Q: What surface of the target does the binder cover?

A: It covers a patch of helices, strands and loops on a Cohnella protein containing a transcription elongation factor GreA/GreB C-terminal domain. The patch mixes prolines, aliphatic side chains and tyrosines with polar and charged groups.

Q: The target sequence is: MSHSSEAAFREHLLEQLAYFDKETSELLRKAYPDLAKRDAIHELITGYCDHIQAYLDGDIIGETDVCVWIGSVVTIVDETDGSEERYKIVLPHEIDADLGYISFLSPLGSRLLLARRGDRIEVDSPAGSYGVLLFETVYG

The starting minibinder, 68 residues long, is: SQDERDRQRMREILREFFPAITDAQVEAIVDLLAEREGSPAAALAMLLRYLFLFDPDFPEAMIKMLRS

The predicted pose of the binder on its target:
């Protein structure tokens, strides 16, 4: 990634920290009265923001295209039938299923967040569970 | 009928997945998805796939997609 692309990526991460600073309380409120779900969402957001901060501080040397960020485009392989699916991980207000934009709070998106290329991920929902292989992740 | 059983299954699944969903939103999703897919059975199958992709706290996103 070029220096100009790195600067844009860092700016996007700073914007995400600001977003979560403002919006986390409302996201947690929407989970009420399900306290287990609220705590899971809080842990997810905290872990993600801690990862952002570690990257910005230089404490981790991560490739932008090795793990899944909010804003990453992922290619997954459905282990049931081998099909490839492509999604972009987005914030809840940016969801667009026709464009393949899924929220980081969806069952699939939340399991993909911070996953690394090559990871095998099992996704659970009331509809059941299925496994996917994270084949590729690219920021943007 | 099988169609009504499939519709009732969709309502139950939607209420389980979307904790704050209203009855009006449930009926809107069931009707729009059955129309889009051509039958309640096909709609139920597609609903099960969509639940992995949608935020449980934002049922309005599914309605927006189905109306687009």
């Amino acid at each position: 990634m070029s220096h100009s692309s790195e600067a844009a990526f860092r700016e996007h991460l700073l914007e995400q920290l600001a977003y979560f600073d403002k919006e986390t309380s409302e996201l947690l409120r929407k989970a009420y009265p399900d306290l287990a779900k609220r705590d899971a969402i809080h842990e997810l957001i905290t872990g993600y923001c801690d990862h952002i901060q570690a990257y910005l501080d230089g404490d981790i040397i991560g490739e932008t295209d090795v793990c899944v960020w909010i804003g990453s485009v992922v290619t997954i392989v459905d282990e049931t039938d081998g099909s490839e699916e492509r999604y972009k991980i987005v914030l809840p207000h940016e969801i667009d299923a026709d464009l393949g934009y899924i929220s980081f709070l969806s069952p699939l998106g939340s399991r993909l967040l911070l996953a690394r290329r090559g990871d095998r991920i099992e996704v659970d929902s009331p509809a059941g569970s299925y496994g996917v292989l994270l084949f590729e992740t690219v920021y943007g | 009928s099988q169609d009504e059983r499939d519709r009732q299954r969709m309502r139950e699944i939607l209420r389980e997945f979307f904790p704050a969903i209203t009855d009006a939103q449930v009926e809107a999703i069931v009707d729009l998805l059955a129309e889009r897919e051509g039958s309640p059975a096909a709609a139920l199958a597609m609903l099960l796939r969509y639940l992995f992709l949608f935020d449980p706290d934002f049922p309005e996103a599914m309605i927006k997609m189905l109306r687009s």

How are its variants judged?

A: Each round is compared with the reference, the best design so far. Every structure and every effect on binding is a computational prediction, and none is measured.

Q: Round 1 pairs R49A in binder helix 3 with E60Q in helix 4. The start has no reliable placement on the target, so its contacts are unknown. Predicted gain, loss, or wash?

A: A loss. The variant cannot be placed reliably either, and the two mutations' effects cannot be separated. The start remains the reference.

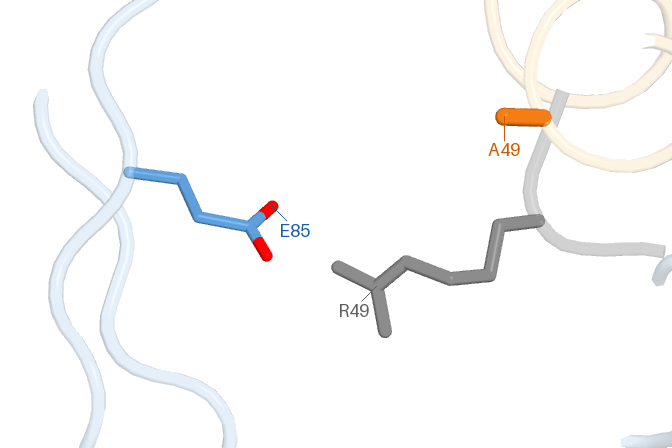
R49A near target E85, with the old side chain gray, the new one orange and target residues blue, as in every close-up. These views use one predicted model apiece and draw its polar contacts as dashes; only those that persist from model to model count as bonds in the text.

Q: Round 2 is F52Y, adding a hydroxyl to a ring in helix 3. Does predicted affinity improve?

A: No, it holds steady, and the mutation is not kept. The binding mode is still too uncertain to interpret.

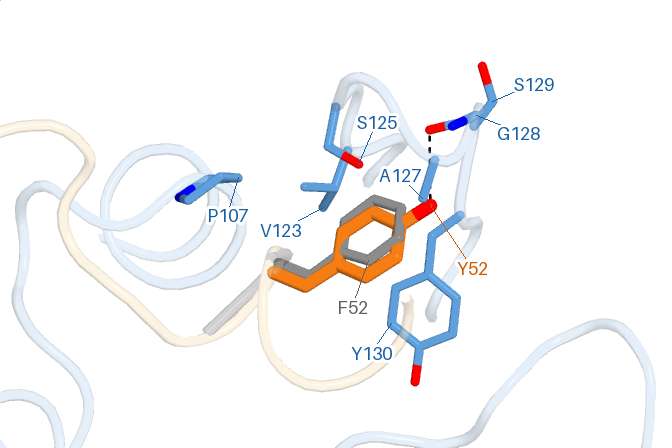
F52Y with target P107, V123, S125 and Y130.

Q: Round 3 is L51P, also in helix 3. How would you characterise the outcome?

A: Predicted binding is impaired, so leucine stays. There are no dependable contacts to explain it, though proline lacks a backbone NH and may disturb the helix here.

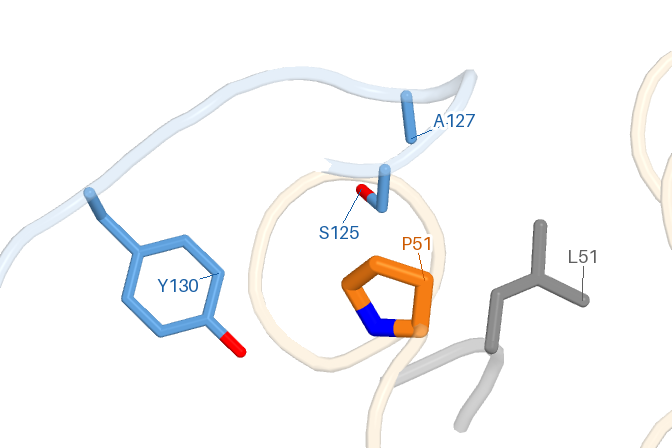
L51P with target S125, A127 and Y130.

Q: Round 4, E16Q, removes a charge from helix 1. Does it strengthen or weaken the modelled complex?

A: It does neither. The binder can now be placed, with its Q16 grazing target P126, but the start is still the reference.

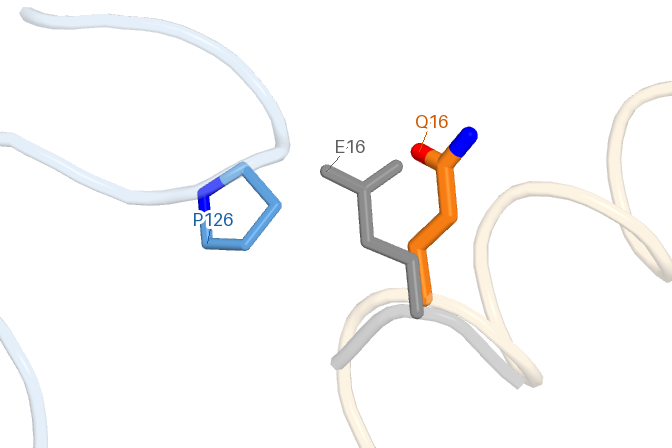
E16Q beside target P126.

Q: Round 5 combines L48P in helix 3 with F54M in the following loop. Gain, loss, or wash?

A: A large predicted gain, and this becomes the reference. Binder P48 rests against target A127, while M54 lightly touches target A97, S106 and P107. Proline may fit the target loop more compactly, or losing the phenyl ring may relieve crowding. Neither mutation can take the credit alone.

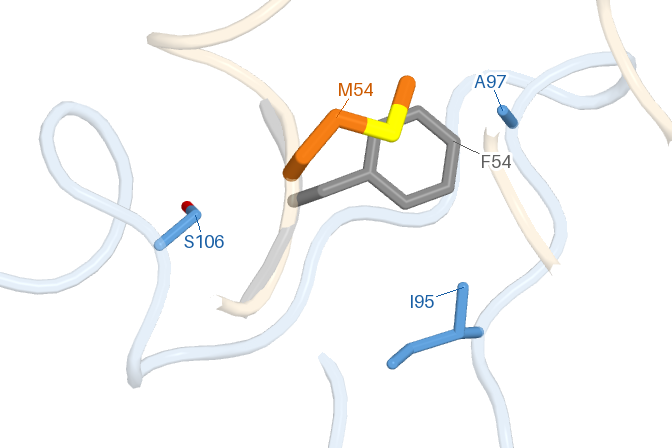
F54M with target I95, A97 and S106.

Q: Round 6 is A20Y, at a loop position with no consistent target contact. Can you tell me whether affinity improves?

A: Predicted affinity is level. The tyrosine lies against target K30, but that extra contact apparently adds little, and it is not carried forward.

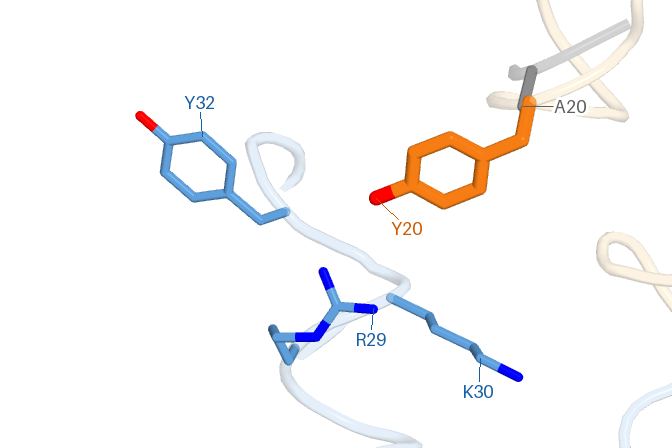
A20Y with target R29, K30 and Y32.

Q: Round 7 is P56Y, replacing a loop proline that skims target K37 and L105. Characterise the binding outcome.

A: Predicted binding is badly impaired. The tyrosine packs against target K37, and binder D55 gains target L105. Binder F52 shifts onto target L108 and away from P107, S125 and G128. Proline, which stays, probably holds the loop in a shape that positions its neighbours.

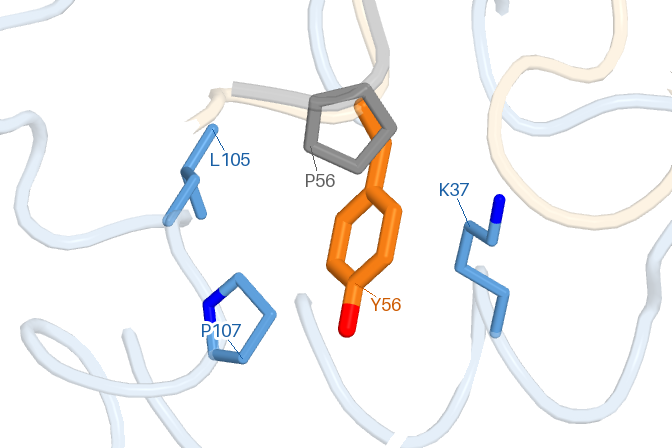
P56Y with target K37, L105 and P107.

Q: Round 8 is S68R, at the binder's C terminus, where serine hydrogen-bonds to target D98. Is the complex stronger or weaker?

A: Neither, as modelled, so the reference stands. Arginine lies against target D98 and forms a salt bridge with it, and binder P56 settles against target K37. A salt bridge at a mobile chain end may only just repay the cost of ordering and desolvating it.

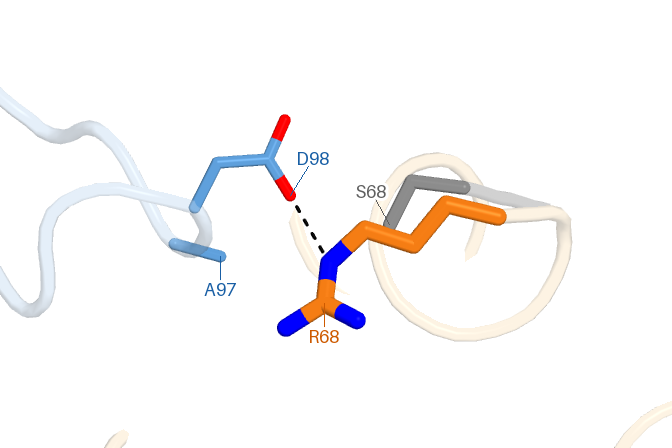
S68R with target A97 and D98.

Q: Round 9 is D55Q. This loop aspartate sits against target I95 and S103 and hydrogen-bonds to the serine. Quick check: gain, loss, or wash?

A: A large predicted loss. Glutamine keeps those contacts and also reaches target P92 and L105, but binder F58 comes off P92. The longer side chain may displace that ring, and the lost charge could matter too. Aspartate is retained.

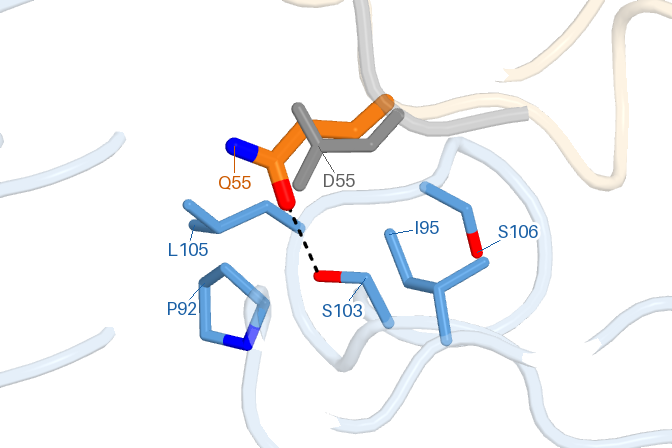
D55Q with target P92, I95, S103 and L105.

Q: Round 10 is L51A, trimming a leucine that only brushes target P107 and A127. Does affinity improve?

A: No, predicted affinity drops sharply, and the variant is set aside. It has no reliable placement on the target. Such light contacts hardly explain the drop, so leucine may be supporting the binder's own structure.

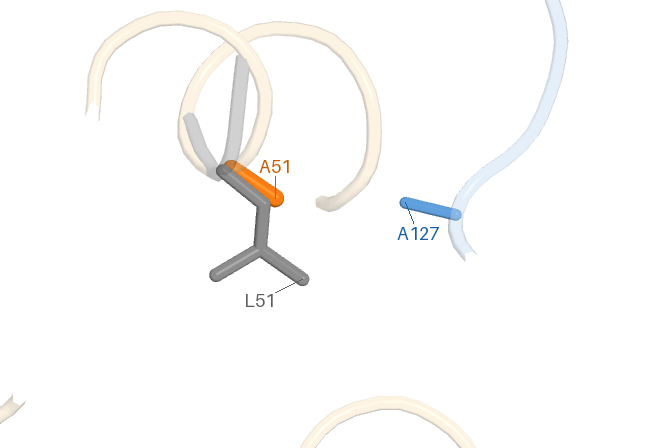
L51A beside target A127.

Q: Round 11, L51Y, puts a larger side chain at that same lightly touching position. What is the binding outcome?

A: Severely impaired binding is predicted, again with no trustworthy placement. Since both smaller and larger replacements fare poorly, leucine's particular shape seems to matter, and it stays.

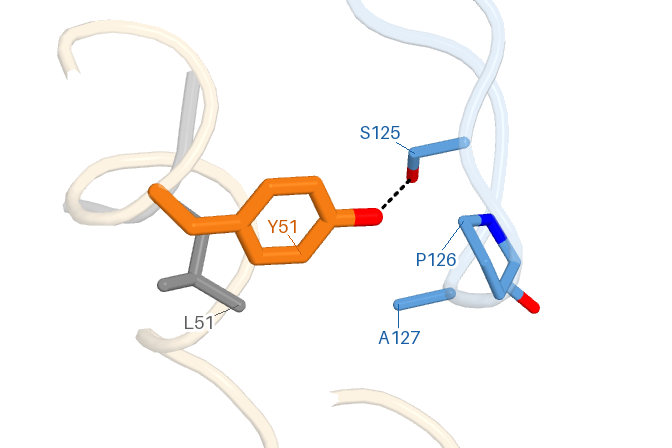
L51Y with target S125, P126 and A127.

Q: Round 12, D55E, keeps the charge but lengthens the side chain that meets target I95 and S103. Does it strengthen or weaken the complex?

A: It greatly weakens the modelled complex and is dropped. Glutamate still hydrogen-bonds to target S103, but trades I95 for P92 and L105, and binder F58 again loses target P92. Together with D55Q, this suggests that extra length is the problem, whatever the charge.

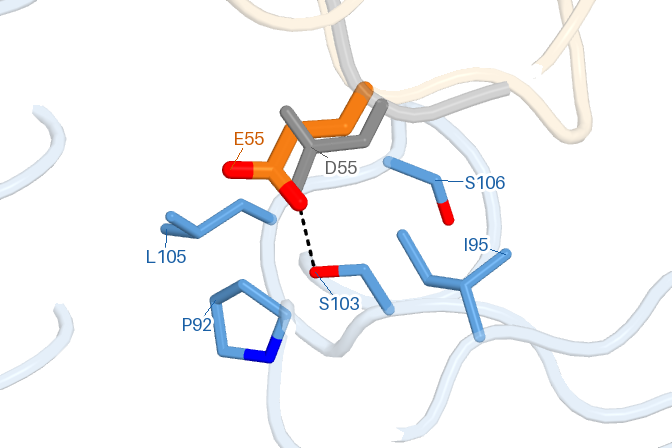
D55E with target P92, I95, S103 and L105.

Q: Round 13 is D57A. This loop aspartate leans on target K30 and forms a salt bridge with target K37. Gain, loss, or wash?

A: A predicted gain, so D57A joins L48P and F54M in the reference. Alanine sits against target A31. Elsewhere, binder P19 gains target P33, binder D55 gains target L105, and binder P56 gains target Y32. A small nonpolar side chain probably lets the loop settle closer, outweighing the lost salt bridge.

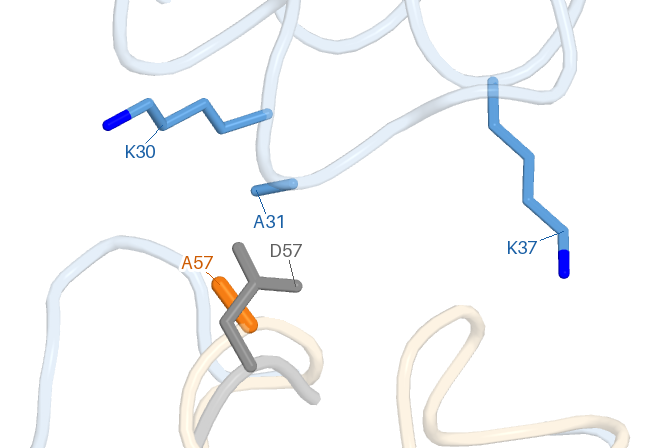
D57A with target K30, A31 and K37.

Q: Round 14 combines L53W and M54N. The leucine, in helix 3, packs against target Y87 and I102, and the methionine grazes target S106 and P107. Does affinity improve?

A: No, computed affinity falls steeply, and neither is kept. Tryptophan meets the same partners as leucine and adds a hydrogen bond to target Y87. Asparagine keeps methionine's light contacts, while binder D55 loses target I95. The bulky ring may push the loop out of place, but M54N could also be responsible.

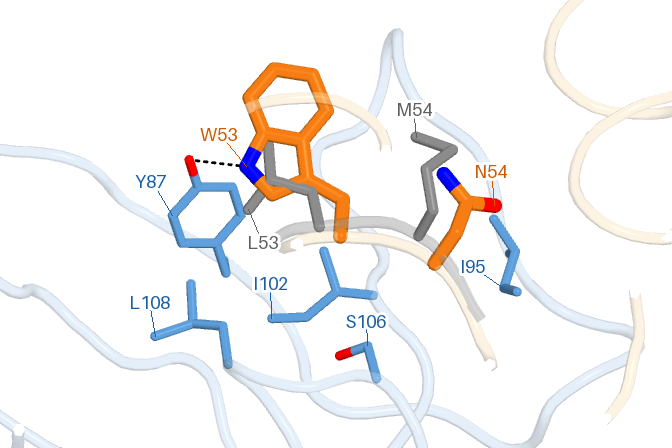
L53W and M54N with target Y87, I95, I102 and S106.

Q: Round 15 is L51S, where leucine still just reaches target P107 and A127. Characterise the outcome.

A: Predicted binding is impaired, and the reference holds. Serine makes faint contact with those residues and target S125, so the interface offers little explanation. A structural role for leucine would fit this and the earlier replacements.

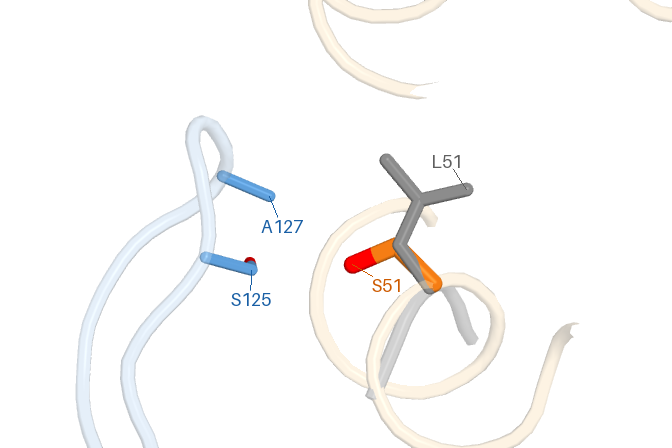
L51S with target S125 and A127.

Q: Round 16 pairs L53M with M65R. The leucine lies against target Y87 and I102, and the helix 4 methionine against target A97. Stronger or weaker?

A: Weaker, by prediction, so both are discarded. Binder M53 keeps target Y87 but loses I102, and binder R65 only skims target A97, although binder F17 gains target P126. Poorer nonpolar packing at either mutated site could account for it.

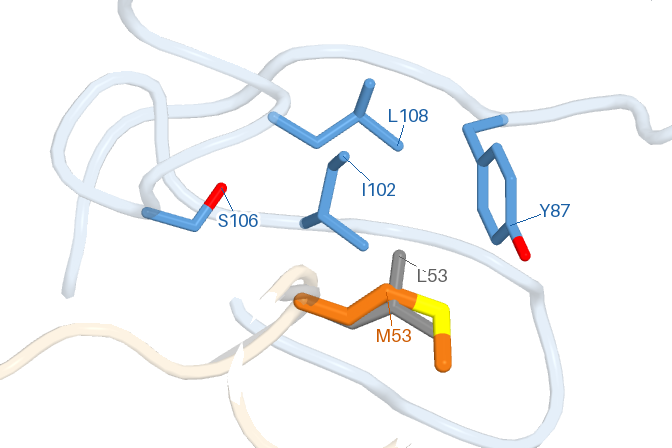
L53M with target Y87, I102, S106 and L108.

Q: Round 17 is L53F alone, at the same spot against target Y87 and I102. Gain, loss, or wash?

A: A predicted loss. Phenylalanine keeps both partners and adds target L108, so touching more is not enough. The site seems to suit the branched, moderately sized leucine, which remains.

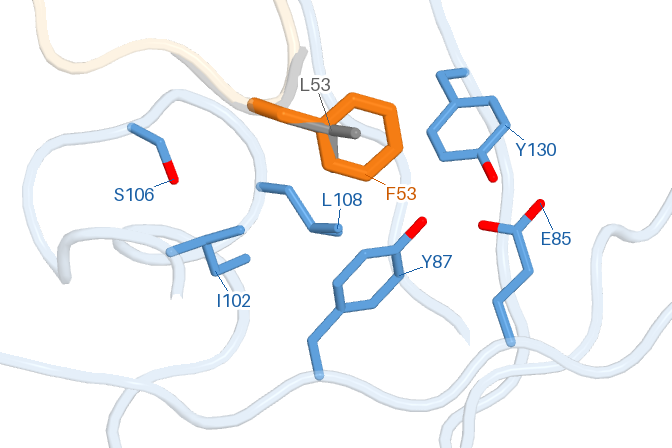
L53F with target Y87, I102 and L108.

Q: Round 18 is F52G. The phenylalanine packs against target P107, V123, S125, G128, S129 and Y130, and its backbone hydrogen-bonds to that of target L108. Does affinity improve?

A: Yes, predicted affinity improves greatly, and F52G enters the reference. Glycine gives up the ring's packing but keeps the backbone hydrogen bond. Binder I13 and F17 now rest on target P126, and binder L47 on target A127. The ring may act as a wedge whose removal lets helices 1 and 3 close on this target loop. That would also fit the neutral result for F52Y, which keeps a ring.

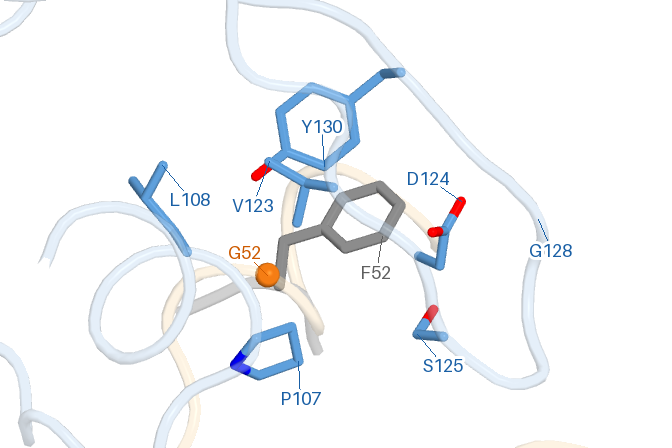
F52G with target P107, L108, V123, S125, G128 and Y130.

Q: Round 19 combines R49A and D55G. The arginine forms a salt bridge with target D78, hydrogen-bonds to T80 and lies against Y130. The aspartate contacts target I95, S103 and L105, with its hydrogen bond to S103. Characterise the binding outcome.

A: Predicted binding is heavily impaired, and the reference is unchanged. The variant cannot be placed with confidence. It probably suffers from losing polar anchors, and glycine may also loosen the loop, but each mutation's share is unknown.

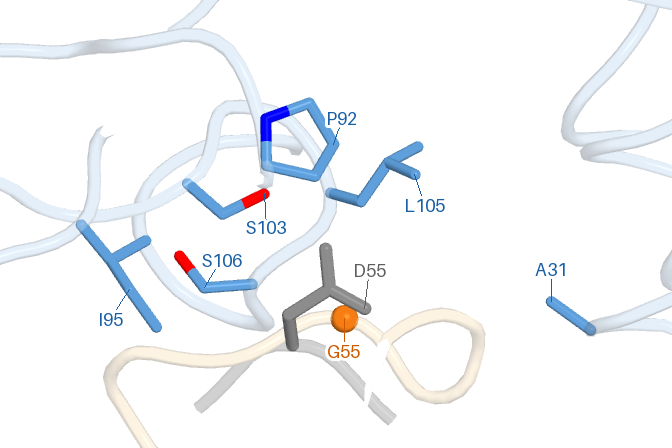
D55G with target P92, I95, S103 and L105.

Q: Which design comes out best overall?

A: The one carrying L48P, F52G, F54M and D57A. It is predicted to bind far better than the start, with a confidently modelled interface.

Its sequence is: SQDERDRQRMREILREFFPAITDAQVEAIVDLLAEREGSPAAALAMLPRYLGLMDPAFPEAMIKMLRS

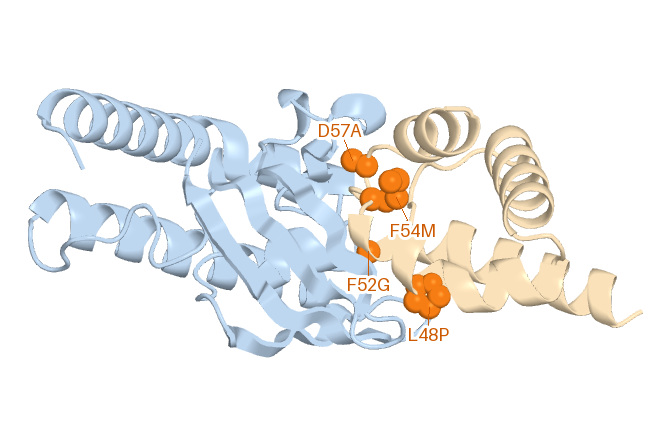
The whole final complex, with the target pale blue, the binder pale orange and side chains that differ from the start as orange spheres.

Q: What does this target want from a binder?

A: The predictions favor a close fit along binder helix 3 and the loop after it. Glycine at 52 keeps a backbone hydrogen bond to target L108 and seems to let binder I13, F17 and L47 join P48 against the target loop around P126 and A127. Alanine at 57, against target K30 and A31, does better than a salt-bridging aspartate. P48 and M54 are supported only as a pair.

Other positions favor specific shapes: leucine at 53 against target Y87 and I102, proline at 56 against target A31 and Y32, and leucine at 51, probably for the binder's own structure. A short aspartate at 55 hydrogen-bonds to target S103 while leaving room for binder F58 on target P92. Binder R49, reaching target D78, T80 and Y130, and binder M65, on target A97, look worth keeping, though the evidence comes from paired mutations.

The predictions argue against aromatic rings at binder positions 51, 52, 53 and 56, a longer side chain at 55, and a small residue or proline at 51. Added contacts at the edges, from positions 20 and 68, bring no expected benefit.